Student: The target is a mitochondrial-like thioredoxin from Arthropoda: SYTLKFIYSWCGPCKILEPRLETIIGSKNDKVHLAKVDIDANAELAMQYNVSEAVPHVIAYKNGQKESSFIGVQDQDQIESFVNKLIGS

The starting minibinder is: MKEIKITLREKGGRVVARVTFLKGGKEFSIEDQAEVLAIVLLNFDDFPIETDEDIDEDELIRATNARKKALKAQ

The predicted pose of the binder on its target:
């Protein structure tokens, strides 16, 4: 199976990235699961678990194993390439 | 699209994972749900799981923990 873990907050870049991710994943015929992890719910937990991590952060998993990741906003062509490499591998 | 949203919360000094099933997430097998949760929660041992749906939470928790153990053993 293929899963994208999307770690996000109420930041501007996160708001830009989210709809782009949903559009691309939605076009892949249910081959890819989207797991959205909202870290805004508790600022203390966000700091504890993301001390060295920038948002937005997208991590791709194939059969439970991390394959690739990116940080920051990407355009739809970049996201599609990222996802196509995952499901084509 | 299989979409699950996870919100991390603190209750009583422990992290709790609140799971919201979006866009058909609850219509997939418990094994698929457990796979996604295990990936997200891999580093968050002994998480209570809450849902806003009428599902067998105990079965989901057991499946998730089993999958986490399998992933850590790889």

Every structure and every effect on binding here is computed, a prediction model's judgment of the interface rather than a measurement.

The first trial pairs E3→K, in the binder's first strand, with E35→L, in its first helix. What happens?

Tutor: The pair is expected to hurt. E3 forms a salt bridge with target K36, whereas lysine puts like charges together. Leucine loses E35's hydrogen bond to the backbone of target G64, and the pose shifts. Either replacement could be responsible.

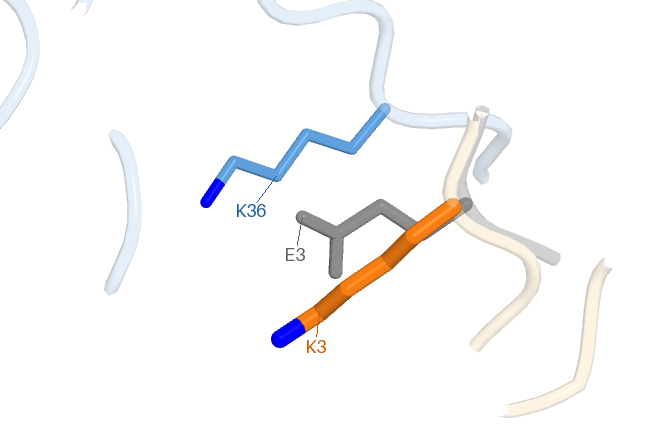
E3→K beside target K36, with the old binder overlaid on the new pose: old side chain gray, new one orange, target residues blue. Dashes in these pictures mark polar contacts in a single prediction; the discussion ignores those that don't recur across predictions.

Student: What about I6→L, further along the first strand?

Tutor: It is inferior by the score. I6 makes backbone hydrogen bonds to target K36 and D38. Leucine touches target V37 but keeps only the D38 bond. Isoleucine's branching near the backbone may hold the strand in better shape for pairing.

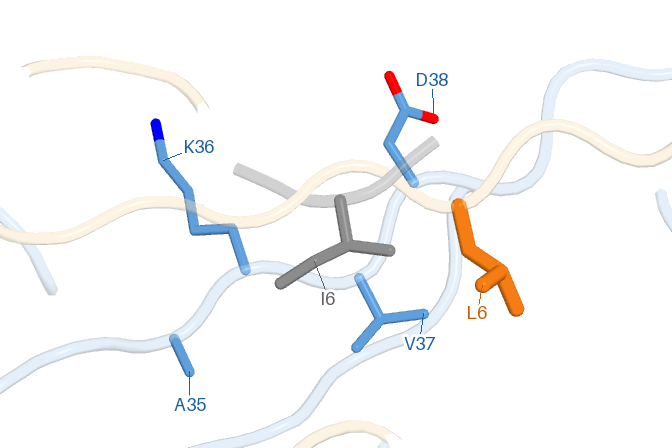
I6→L with target A35, K36, V37 and D38.

Student: And E3→N alone?

Tutor: That is expected to hurt. Asparagine removes the like-charge pairing with target E22, but loses the salt bridge and close contact with target L34 and K36. Those contacts seem to outweigh the repulsion.

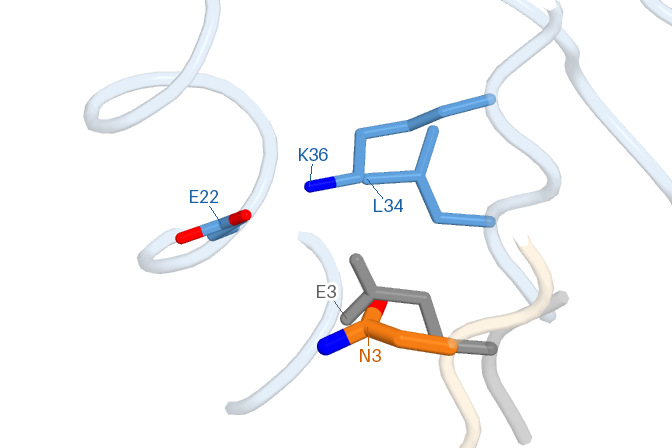
E3→N with target E22, L34 and K36.

Student: How does M1→L fare, at the binder's tip?

Tutor: By the score it is inferior. M1 rests against target E22, I25, G26 and L34, with a backbone hydrogen bond to D30. The leucine variant cannot be placed reliably, so contacts offer no explanation.

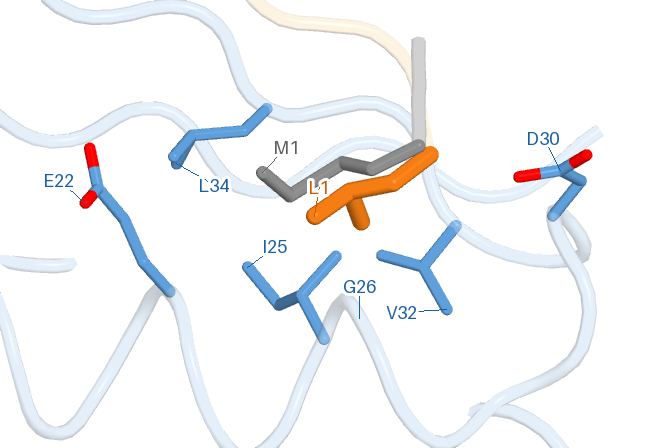
M1→L overlaid on the earlier pose, with target E22, I25, G26 and L34.

Student: Suppose E3→L comes with E35→V?

Tutor: Expect that to hurt greatly. Neither hydrocarbon side chain can make the glutamates' polar bonds to target K36 and G64. The pose is uncertain, though, and the two effects cannot be separated.

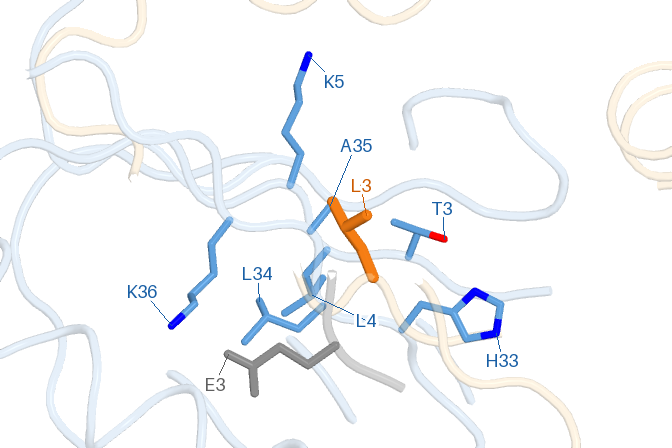
E3→L overlaid on the earlier pose, near target L34, A35 and K36.

Student: What of K2→D with I4→V, both in the first strand?

Tutor: The result is inferior by the score. The strand slides along its partner: position 2 bonds to the backbone of target K36 instead of L34, and position 4 to K36 and D38 instead of L34 and K36. Binder M1 loses target I25 and D30. The original alignment appears preferable.

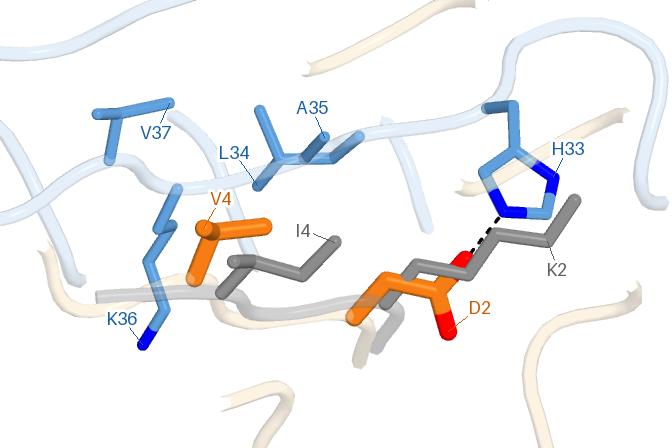
K2→D and I4→V along target H33 to V37, with the old binder overlaid on the new pose.

Student: And I4→V with I39→L, in the first helix?

Tutor: This is also expected to hurt. V4 keeps the backbone bonds and touches target A35, but L39 gives up isoleucine's contact with target Y61 and only grazes G64. That loss is a plausible cause, though it is not isolated.

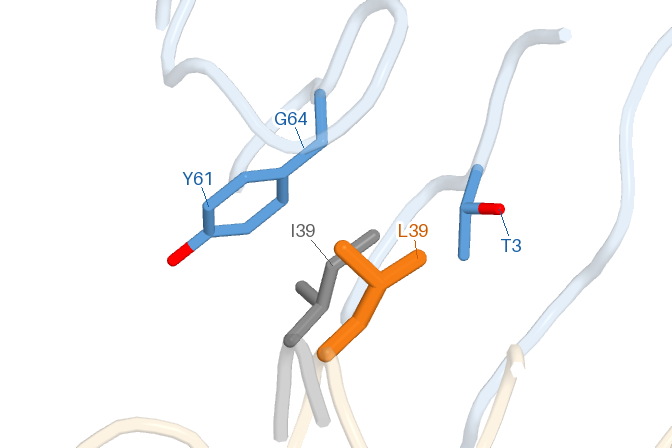
I39→L with target T3, Y61 and G64.

Student: What does E35→R do by itself?

Tutor: It is far inferior by the score. Glutamate hydrogen-bonds to the backbone of target G64, and the longer, positive arginine may not suit that spot. With no dependable pose, this remains a guess.

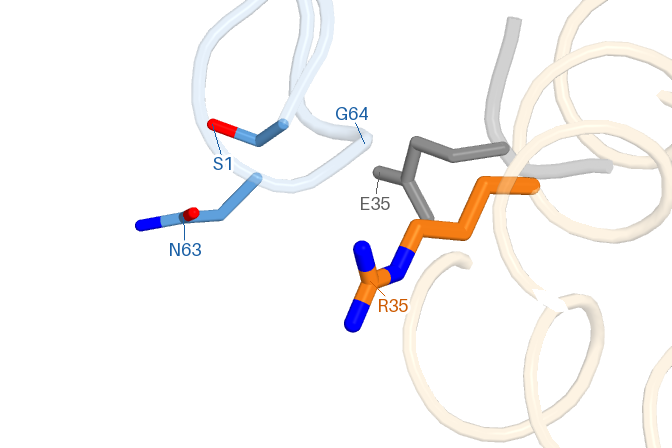
E35→R with target S1, N63 and G64.

Student: Next come L22→V in the second strand and F28→M in a loop. How do they do?

Tutor: They are expected to help, and this becomes the running best. L22 only brushes target K36, and valine makes no lasting contact. F28 has no stable partner, whereas flexible methionine settles against target H33. That may explain the gain, but the replacements come together.

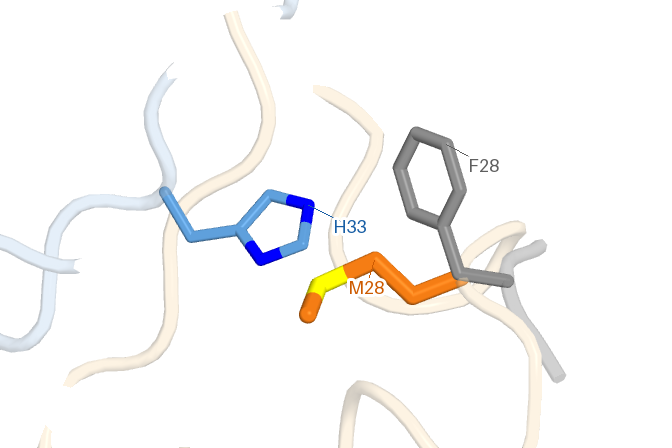
F28→M with target H33.

Student: On that background, what about I4→V with V40→E, in the first helix?

Tutor: The pair is expected to hurt badly. V4 retains its backbone bonds. E40 still touches target V37, forms a salt bridge with target K5 and hydrogen-bonds to Y49, but binder V36 and I39 lose target A35 and T3. A charge in this largely hydrophobic contact may cost more than its bonds repay.

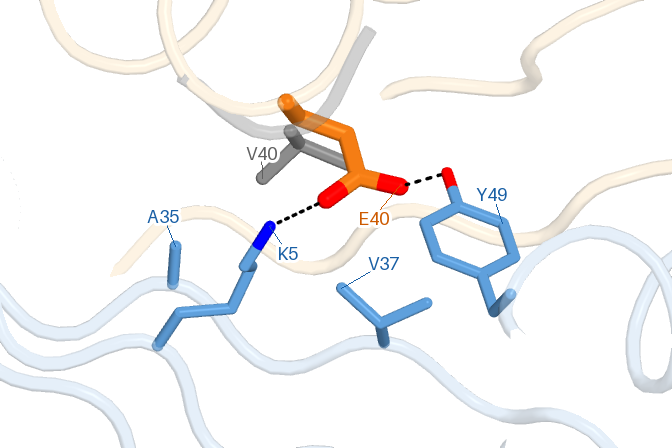
V40→E with target K5, A35, V37 and Y49.

Student: And T7→V, in the first strand, with M28→E?

Tutor: Far inferior by the score. Position 7 hardly meets the target either way. E28 loses methionine's contact with target H33, while binder D32 and V36 lose H33 and A35. This fits the idea that M28 supports that patch, without proving it.

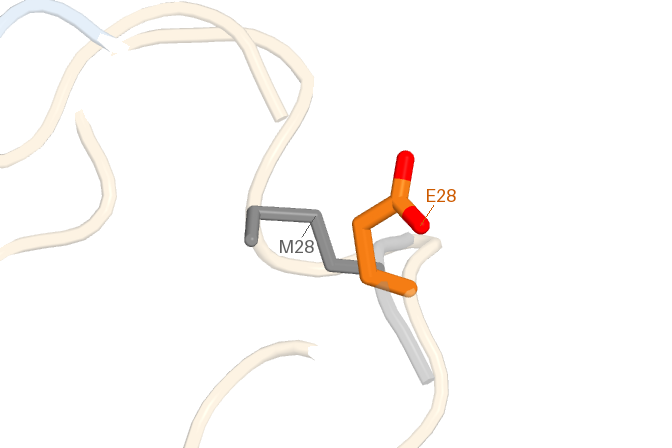
M28→E with the old binder overlaid on the new pose, and no target residue near enough to draw.

Student: What happens with M1→Q and E3→V?

Tutor: The score is about level, so the running best stays. Q1 only skims the target around I25. V3 has no salt bridge, but keeps contact with target L34 and K36 and removes the like charge near E22. The bridge thus seems dispensable here, although opposing effects could be cancelling.

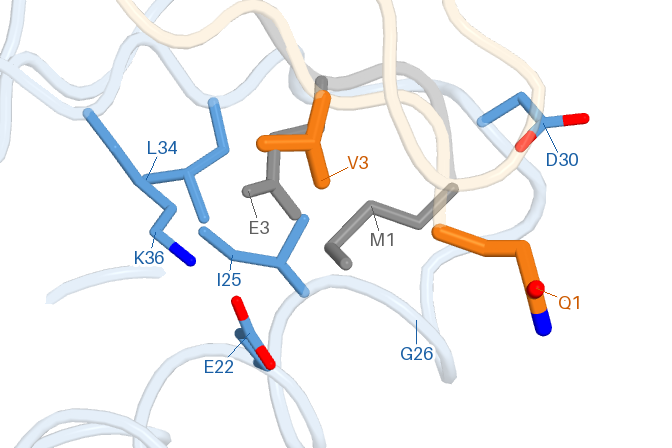
M1→Q and E3→V with target E22, I25, L34 and K36.

Student: How about F44→I in a loop, with R67→Y in the second helix?

Tutor: Together they are expected to hurt. Isoleucine still meets target Y49, though without an aromatic ring. Tyrosine loses arginine's hydrogen bond to the backbone of target N63 and finds no regular partner. Either could matter.

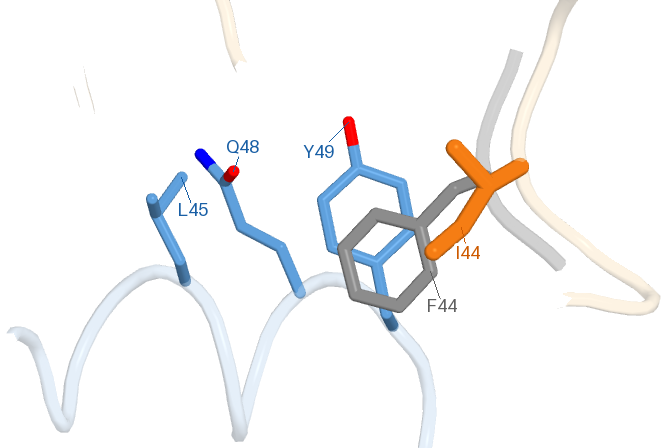
F44→I with target L45, Q48 and Y49.

Student: And E3→R alone?

Tutor: By the score, it is much inferior to the running best. Arginine lies against target E22 and L34 but loses K36, whose positive charge probably repels it. Binder M1, D32 and V36 also lose their links to target D30, H33 and A35.

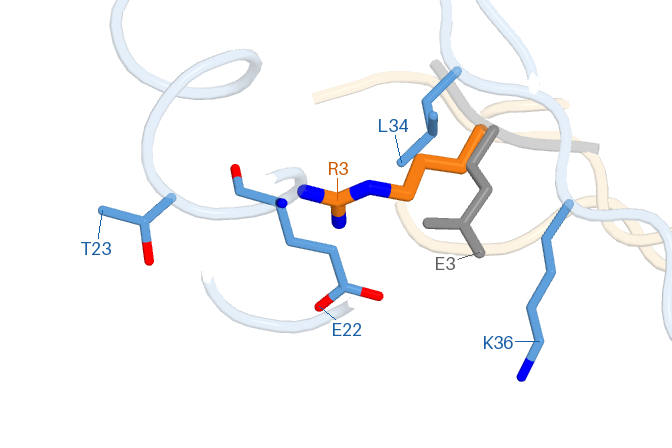
E3→R with target E22, T23, L34 and K36.

Student: What if E3→N is combined with I6→K?

Tutor: That is expected to hurt severely. The binder takes a different pose, and neither position keeps a steady contact. Both the salt bridge to target K36 and position 6's backbone bonds disappear, suggesting that the strand pairing is disrupted.

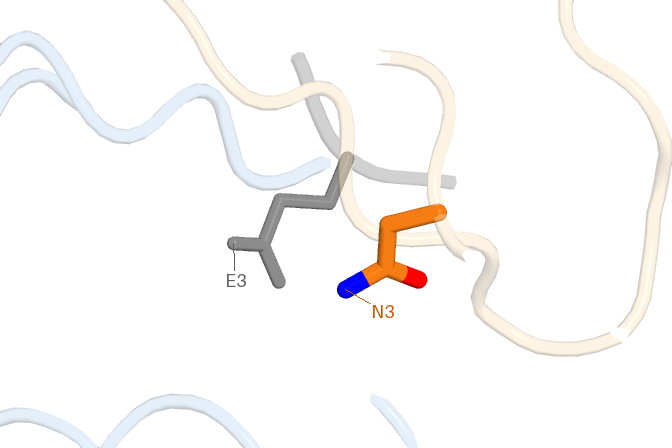
E3→N with the old binder overlaid on the new pose, and no target residue near enough to draw.

Student: What about K5→D, in the same strand?

Tutor: It is superior by the score and joins the running best. Binder K5 makes only glancing contact with target Y8, K36 and D38, while aspartate sits against K36. Swapping positive for negative beside that lysine plausibly helps, although no salt bridge appears.

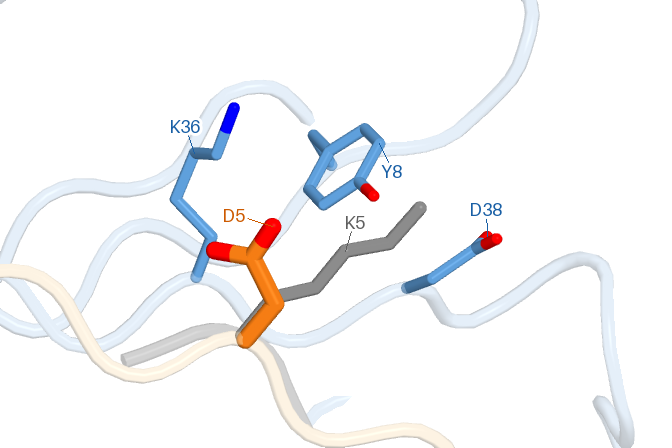
K5→D with target Y8, K36 and D38.

Student: From there, E3→D with F44→L?

Tutor: They are expected to hurt a great deal. The shorter D3 loses target K36 yet stays near the negative E22. Binder D5 takes over the salt bridge, but binder D32 and V36 lose target H33 and A35. L44 still touches target Y49. Charge alone seems insufficient at position 3, though leucine may share the blame.

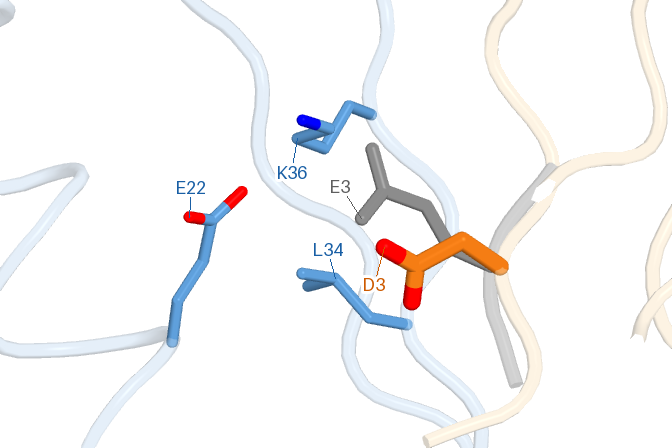
E3→D with target E22, L34 and K36.

Student: And M1→F with R9→N, in the first strand?

Tutor: The pair is expected to help and is carried forward. F1 keeps the contacts with target E22, I25, L34 and D30, and adds G26, which M1 no longer touches in the running best. Position 9 stays peripheral, near target L45, and binder E35 trades its hydrogen bond to target G64 for simple contact. The broad ring may cover its site better, but its share is not isolated.

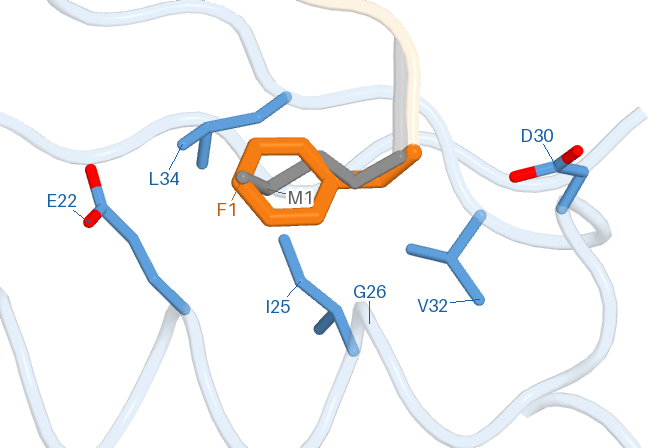
M1→F with target E22, I25, G26, D30 and L34.

Student: Which design is best overall?

Tutor: The one carrying M1→F, K5→D, R9→N, L22→V and F28→M. It is far superior to the start by the score, and its predicted interface is confident: FKEIDITLNEKGGRVVARVTFVKGGKEMSIEDQAEVLAIVLLNFDDFPIETDEDIDEDELIRATNARKKALKAQ

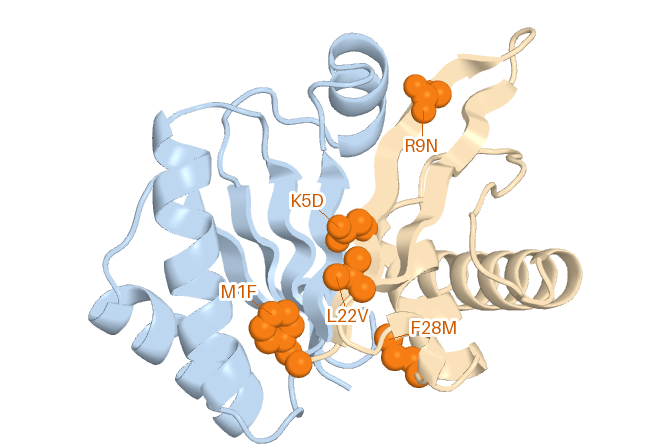
The final complex, with the target pale blue, the binder pale orange and side chains that differ from the start as orange spheres.

Student: So what does this target want from a binder?

Tutor: The predictions favor a strand whose positions 2, 4 and 6 pair with the backbone of target L34, K36 and D38, with isoleucine at 6. Around target K36, they favor aspartate at binder position 5 and a position 3 that touches both L34 and K36, as glutamate does and, in one combination, valine.

Judging partly from paired replacements, they also favor phenylalanine at binder position 1 against target I25 and L34, methionine at 28 against H33, and hydrophobic I39, V40 and F44 against Y61, V37 and Y49. Binder E35 and R67 are best kept beside the target's N63–G64 loop.

They disfavor positive charge beside target K36, asparagine at binder position 3, leucine at 1 or 6 and arginine at 35. Less certainly, they argue against glutamate at 28 or 40 and against replacements that slide the strand out of alignment.